The target is the TonB family C-terminal domain from Enterobacterales: MSGHQGWQSEVHQRIAKTKRYPRAALRYRSTGVSHIKVVLDSRGQVIAASLLNSSGTKILDKEALATISRAAPFPTPPETLLVDGRVEFIAPIVFDTTSI

The starting binder is a nanobody (VHH): QVQLQESGGGLVQAGGSLRLSCAVSGSTISIYYMDWYRQAPGKQRELVASLRSSGSTNYADSVKGRFTITRDNAKNTVYLQMNSLKPEDTAVYYCHARRLLTLGGSEPYDYWGQGTQVTVSS

Folding the sequences together gives this model.
Amino acid sequence: MSGHQGWQSEVHQRIAKTKRYPRAALRYRSTGVSHIKVVLDSRGQVIAASLLNSSGTKILDKEALATISRAAPFPTPPETLLVDGRVEFIAPIVFDTTSI
Amino acid sequence: QVQLQESGGGLVQAGGSLRLSCAVSGSTISIYYMDWYRQAPGKQRELVASLRSSGSTNYADSVKGRFTITRDNAKNTVYLQMNSLKPEDTAVYYCHARRLLTLGGSEPYDYWGQGTQVTVSS
Repeated sequence: MSGHQGWQSEVHQRIAKTKRYPRAALRYRSTGVSHIKVVLDSRGQVIAASLLNSSGTKILDKEALATISRAAPFPTPPETLLVDGRVEFIAPIVFDTTSI
Repeated sequence: QVQLQESGGGLVQAGGSLRLSCAVSGSTISIYYMDWYRQAPGKQRELVASLRSSGSTNYADSVKGRFTITRDNAKNTVYLQMNSLKPEDTAVYYCHARRLLTLGGSEPYDYWGQGTQVTVSS
């Protein structure tokens, strides 16, 4: 349990540090959440990433996928999370420009 | 509310085939680990086949080469193709789903279907 939370926190931090708000999206004040389904191997390399739910804006969805690719390799998954040498998870990638 | 409904069970002679279906409502199967379990009278429920969203599969040794788990995302349905059936395969077969981990989300919740009876006569 706690080992999973630590790894999840590291993955979240990696995504947050790698995420970039596209300038075009900022210009139009586009916001939203892209949900990306991610598959990692046992070394944290991205085997697959796909858009599960759109943010409502193609530019943000493209950046969300690019963020996952740029963030690789992720922190090594705990052995308890691996099934057949892989872990699958959903990453919400949040884009929020204001506190409206 | 997520619900799993199995179908396709029945009586079949040894050597025959059946295809079980598990229709999922209330969510998309693409965000779940999907499994088939079975339970024979007086025995504990055992894992038969697993399907990951990556397409990876795993099978119990007793069914390898005879059973195949597949999915149809458009129909939101998981299948178990059972070939070369033996009397030892007689059991209630259950569909099982466990949600994928979501970063920052709640712990995954397990869902079970009601089961479908498979009876293999000699």

Numbering runs sequentially along each chain, without an antibody scheme. The site centres on the target strand from V87 to P92. In CDR3, binder L101 and L103 form backbone hydrogen bonds with target I90 while their side chains reach F89 and the helix bearing Q8. Binder I31, L100 and T102 surround target I90, and binder Y33, S53 and S54 hydrogen-bond to target E88. All structures and binding effects here are computed, and none is measured. Each candidate mutates the template, the best design so far, and is compared with it.

The first candidate, S54A/T102G/G105S, is predicted to be strongly deleterious. It cannot be placed reliably on the target, so the old contacts are the only guide. S54A removes a hydroxyl bonded to target E88, and T102G a side chain resting on I90 and P92, perhaps loosening CDR3. Binder G105 has no stable contact to lose.

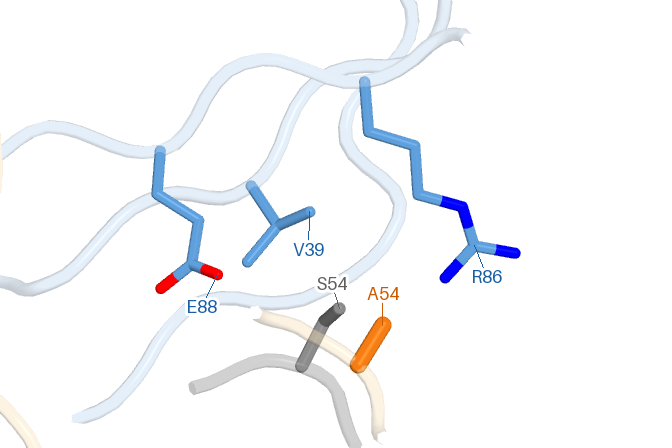
S54A near target V39, R86 and E88, with the old side chain gray, the new one orange and target residues blue. Only one of the repeated predictions is pictured each time, with dashes for its possible hydrogen bonds; a bond that most other predictions lack is treated as absent in the text.

I31M/S56V/L103S is predicted to be deleterious, with no dependable binding mode. Binder L103 lies against target Q8, V11, F89 and A91, a largely nonpolar patch that serine probably covers poorly. I31M also reshapes the contact with target L52 and I90, whereas S56V is peripheral.

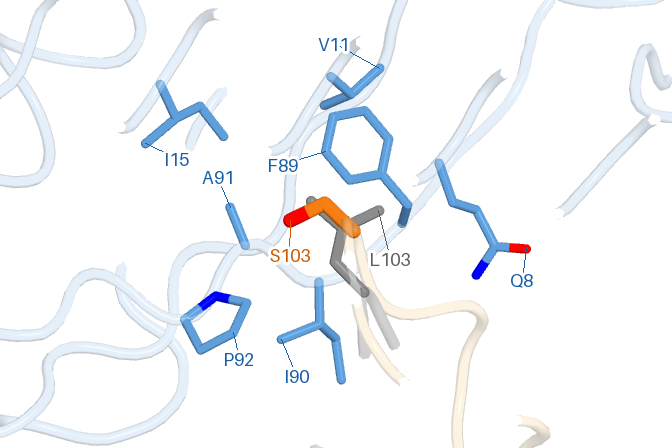
L103S among target Q8, V11, F89 and A91.

For S30R/L101Q/L103K, the predicted effect is severely damaging, and the docking becomes uncertain. Both leucines beside target F89 turn polar, which plausibly makes them costly to bury. The arginine also brings positive charge near target K37.

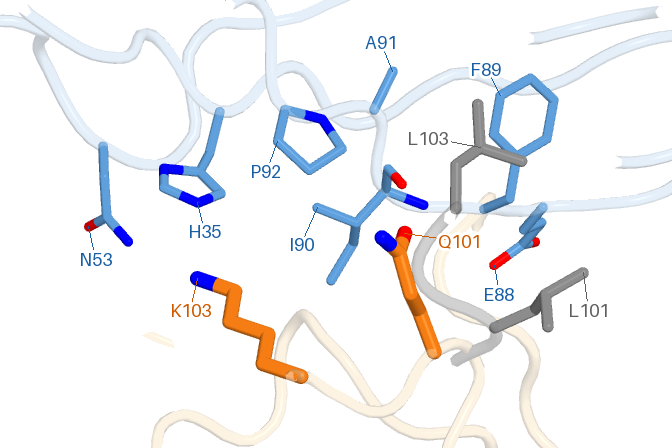
L103K and L101Q overlaid on the template's pose, near target F89, I90 and A91.

Changing CDR2 with R52N/S53R/S54H is predicted to be damaging. The model settles on no clear arrangement. In the template, binder R52 touches target V83 and both serines bond to E88. Arginine could complement that acid, but position 53 also abuts target K37, where bulk and positive charge may fit badly.

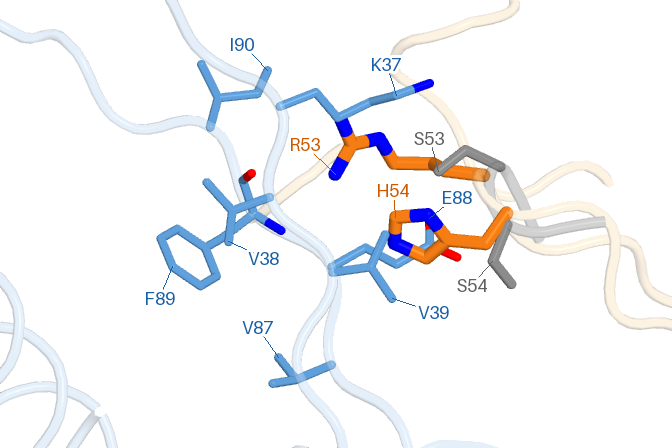
S53R and S54H overlaid on the template's pose, near target K37, V39 and E88.

S53R/L100Y/L103T is predicted to be highly deleterious and yields no trustworthy complex. Besides repeating S53R, it puts a large ring where binder L100 meets target K37 and I90, and a hydroxyl into the patch around V11 and F89. Any of these could contribute.

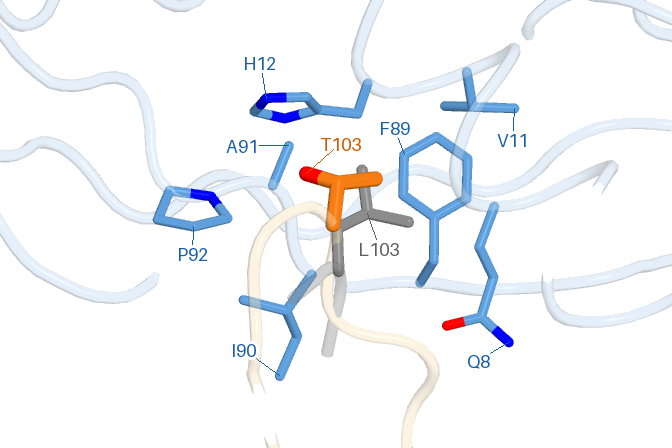
L103T beside target Q8, V11, F89 and A91.

The combination S54A/L100A/L101P is predicted to be very damaging, leaving the binder's position unresolved. Proline lacks an amide hydrogen and restricts the backbone, so it probably disturbs the pairing of binder position 101 with target I90. The alanines shorten side chains that meet target E88, K37 and I90.

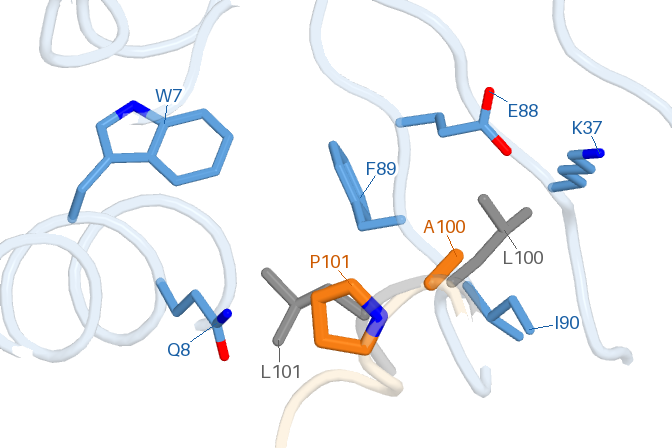
L101P and L100A near target Q8, K37, F89 and I90.

With R52K/S53Y/E107D, the prediction is strongly deleterious, and no convincing orientation emerges. The changes at binder 52 and 107 preserve charge, and E107 only grazes target M1. The likeliest suspect is tyrosine replacing the small serine between target K37 and E88.

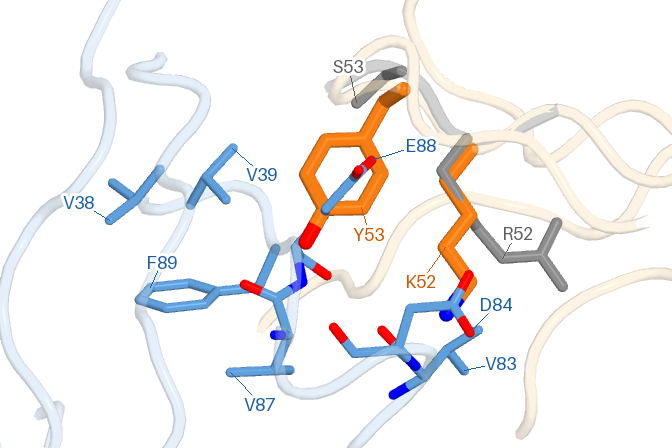
S53Y and R52K overlaid on the template's pose, near target V83, V87 and E88.

Y33R/L103M/E107P is predicted to be severely damaging. It too lacks a credible docking. Binder Y33 loses the ring that lies against target E88, methionine offers a more flexible shape to V11 and F89, and proline constrains CDR3. Their effects cannot be separated.

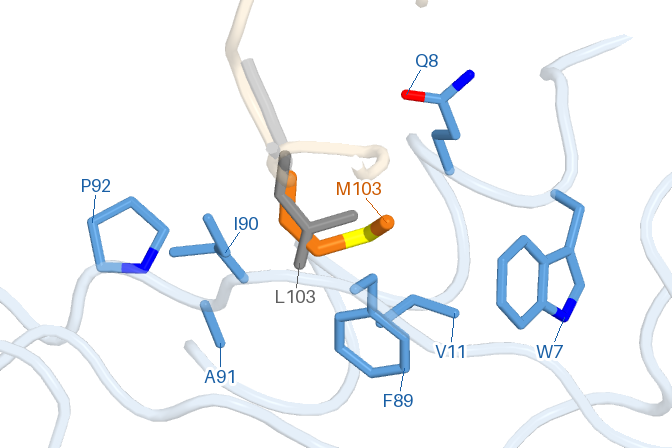
L103M among target Q8, V11, F89 and A91.

A strongly deleterious effect is predicted for Y33N/T57R/L100N, whose placement is unreliable. Small polar amides replace the binder's ring at target E88 and its leucine at K37 and I90, probably sacrificing nonpolar contact. Binder T57 only brushes target D84.

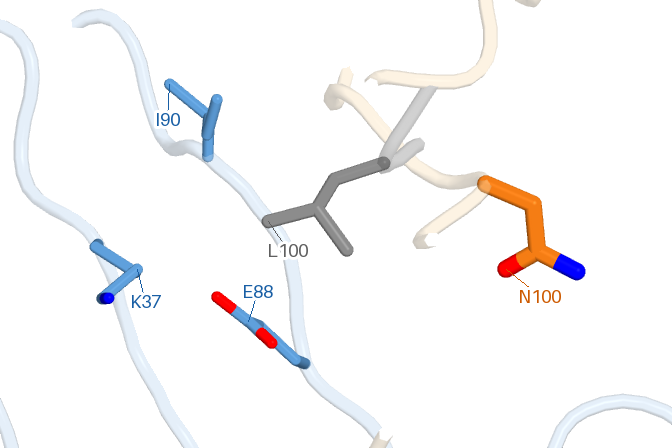
L100N beside target K37, E88 and I90.

S54G/L100A/T102Y is predicted to be highly damaging, again without a well-defined complex. Besides deleting the serine side chain at target E88, it alters both CDR3 side chains flanking target I90. Alanine may leave a gap, while tyrosine may be too large beside P92.

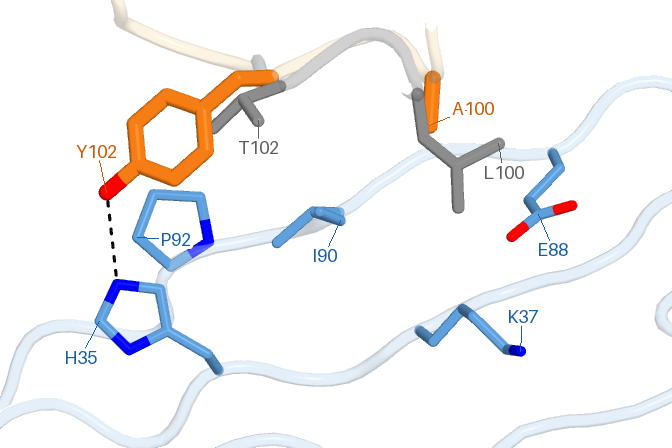
T102Y and L100A around target K37, I90 and P92.

The candidate Y33H/S56R/L101I is predicted to be beneficial. Binder S56 hardly reaches the target, but R56 forms a salt bridge with D84 and lies along R86, despite their like charges. Binder I101 preserves the leucine's contacts with target Q8 and F89 and its backbone bond to I90. Binder H33 still touches target E88 but loses the bond to its backbone, and the backbone of binder S53 also releases E88. The salt bridge is a plausible source of the gain, though it is not isolated. All three mutations enter the template.

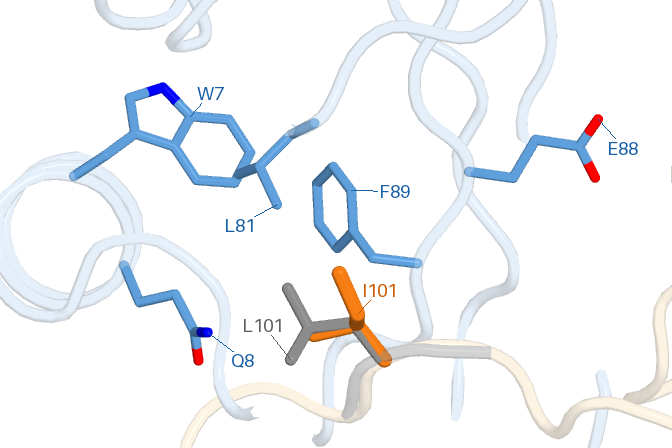
L101I near target Q8, L81 and F89.

On this template, S30G/S53V/T102Y is predicted to be strongly deleterious, and its binding mode is uncertain. Binder S30 and S53 make backbone hydrogen bonds to target K37, which glycine and valine could retain in principle. Valine cannot reproduce the hydroxyl's bond to target E88, however, and tyrosine may again crowd I90 and P92.

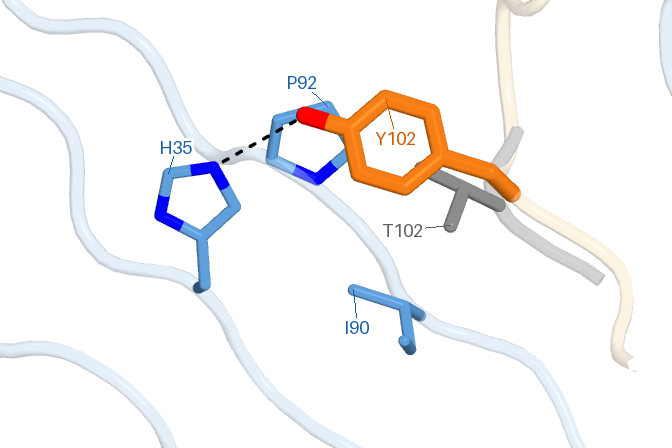
T102Y beside target H35, I90 and P92.

R52S/S54H/L103V is predicted to be neutral. Binder position 52 exchanges its target V83 contact, and the salt bridge it makes to E88 in this template, for a hydrogen bond to E88. Binder H54 loses the serine's side-chain bond but reaches target V39, and binder S53 regains its backbone bond to E88. Binder V103 keeps target V11, F89 and the I90 backbone bond, trading Q8 and A91 for H12, while binder I101 shifts from F89 to L81. Gains and losses apparently balance, and the template stays.

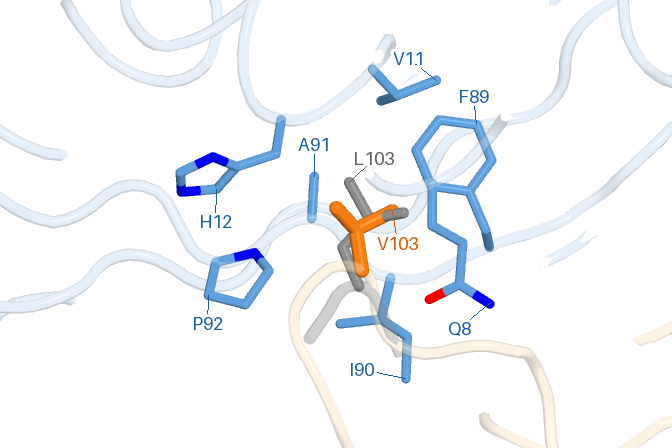
L103V near target V11, H12, F89 and I90.

L100A/I101P/E107R is predicted to be severely damaging and cannot be docked with any assurance. Binder L100 now spans target K37, E88, F89 and I90, a reach alanine lacks, and proline again threatens the backbone pairing with I90. E107R reverses a charge beside target M1.

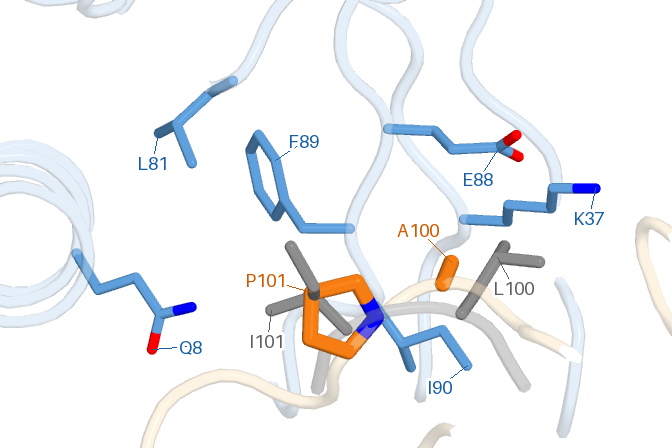
I101P and L100A near target Q8, K37, F89 and I90.

For I31R/S54G/R98Q, the prediction is highly deleterious, with the complex poorly defined. Arginine puts a charge where binder I31 meets nonpolar target L52 and I90, a likely mismatch. Glycine leaves no side chain at binder 54, while R98 has only a glancing contact with target M1.

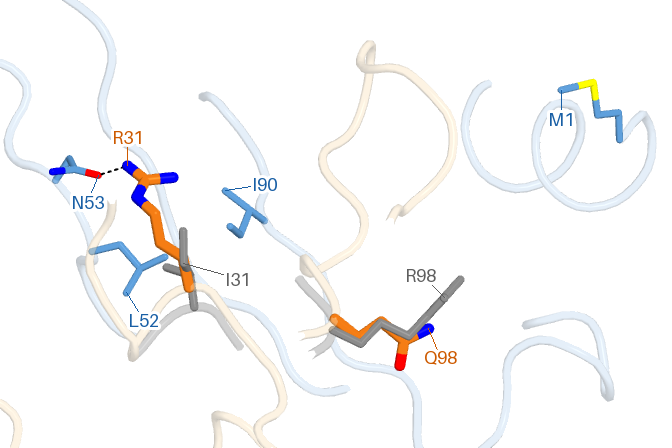
I31R and R98Q near target M1, L52 and I90.

R56Y/G104R/P108D is predicted to be deleterious. Binder Y56 still lies against target R86 and removes the like-charge pairing, but loses the salt bridge to D84. Binder R104 gains contact with target H12, and D108 has no lasting partner. This supports a useful role for the salt bridge, although the CDR3 changes could also matter.

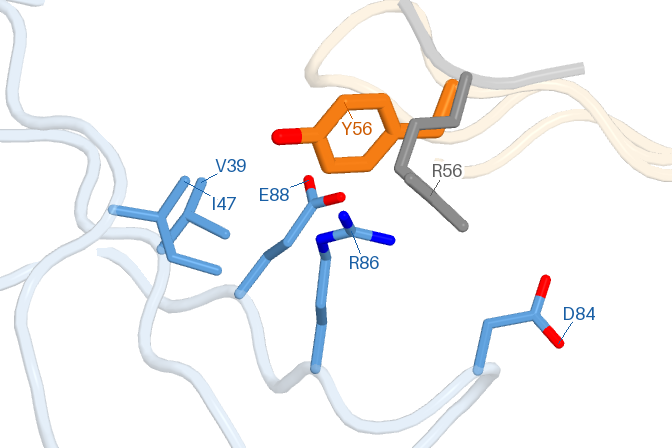
R56Y beside target D84, R86 and E88.

A very damaging result is predicted for I31M/S54N/I101N, which has no secure placement. Asparagine at binder 101 sets a polar amide against target F89, probably a poor substitute for isoleucine. The contacts at target L52, I90 and E88 may also suffer from the other two changes.

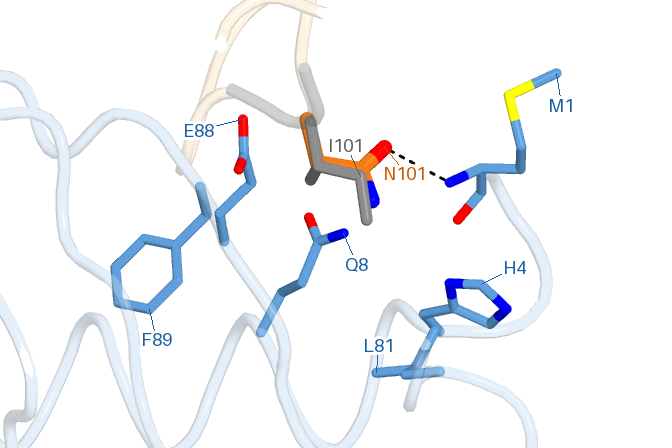
I101N near target Q8, L81 and F89.

S30D/H33Y/S54I is predicted to be advantageous. Binder I54 gives up the hydrogen bonds to target E88 and nestles against V39, I47 and A48, suggesting that filling this hydrophobic patch is worth more than those bonds. The restored binder Y33 bonds to the target E88 backbone again and touches V83. Binder D30 keeps the backbone bond to target K37, and its charge may suit that lysine, although no salt bridge appears. Binder S53 now contacts target V39 and hydrogen-bonds to R86. Credit cannot be assigned to one mutation, and all three join the template.

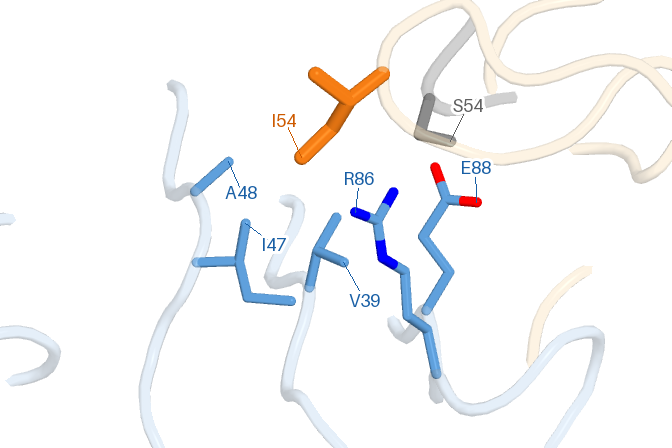
S54I among target V39, I47, A48, R86 and E88.

I31V/L100E/G105E is predicted to be strongly deleterious, with no reliable model of the complex. Binder L100 here rests against target K37 and E88, so glutamate might attract the lysine but would also face another acid and offer less nonpolar surface. Valine trims the contact with target L52 and I90, and position 105 has no regular partner.

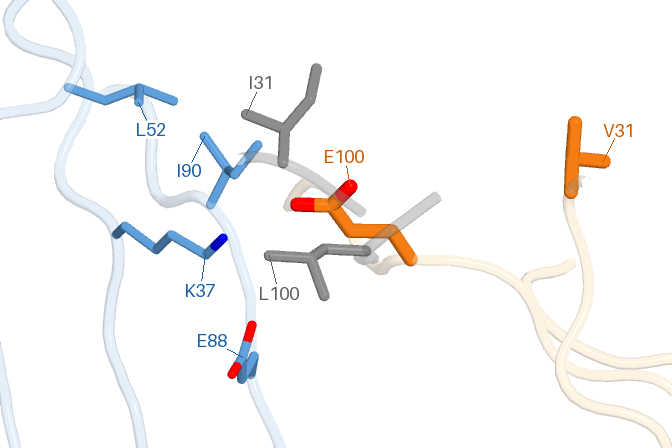
L100E and I31V near target K37, L52, E88 and I90.

The best design overall carries S30D, S54I, S56R and L101I, with Y33 restored. It is predicted to be far better than the start, with moderate confidence in its interface.

Its sequence is: QVQLQESGGGLVQAGGSLRLSCAVSGSTIDIYYMDWYRQAPGKQRELVASLRSIGRTNYADSVKGRFTITRDNAKNTVYLQMNSLKPEDTAVYYCHARRLITLGGSEPYDYWGQGTQVTVSS

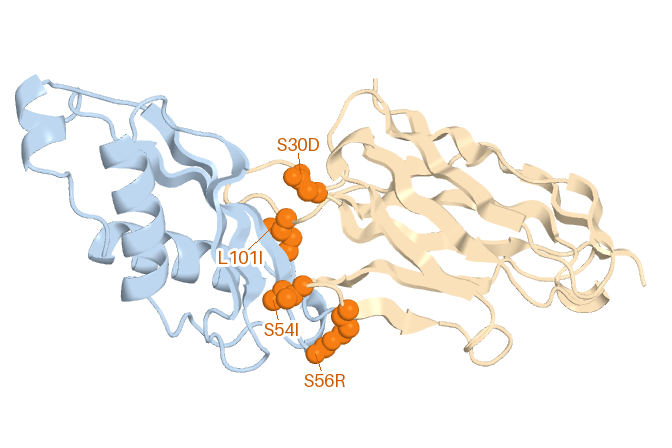
The final complex, with the target pale blue, the binder pale orange and side chains that differ from the start as orange spheres.

Against this target, the predictions favor a CDR3 that pairs its backbone with target I90 through binder positions 101 and 103, presenting branched aliphatic side chains toward Q8, V11 and F89. Leucine or isoleucine suits 101, and leucine suits 103, where valine is tolerated in one combination. Around that core, they favor keeping binder I31 against target L52 and I90, L100 against K37 and E88, and a compact T102 beside P92.

On the other flank, the predictions favor an aromatic ring at binder 33 over target E88, a small hydrogen-bonding serine at 53, isoleucine at 54 for target V39, I47 and A48, and arginine at 56 for D84. Aspartate is accommodated at binder 30 beside target K37. They disfavor proline at binder 101, polar or charged replacements at 31, 100, 101 and 103, truncation of L100, and bulky residues at 53 or 102. Because every candidate changes several positions, these preferences are inferred from combinations.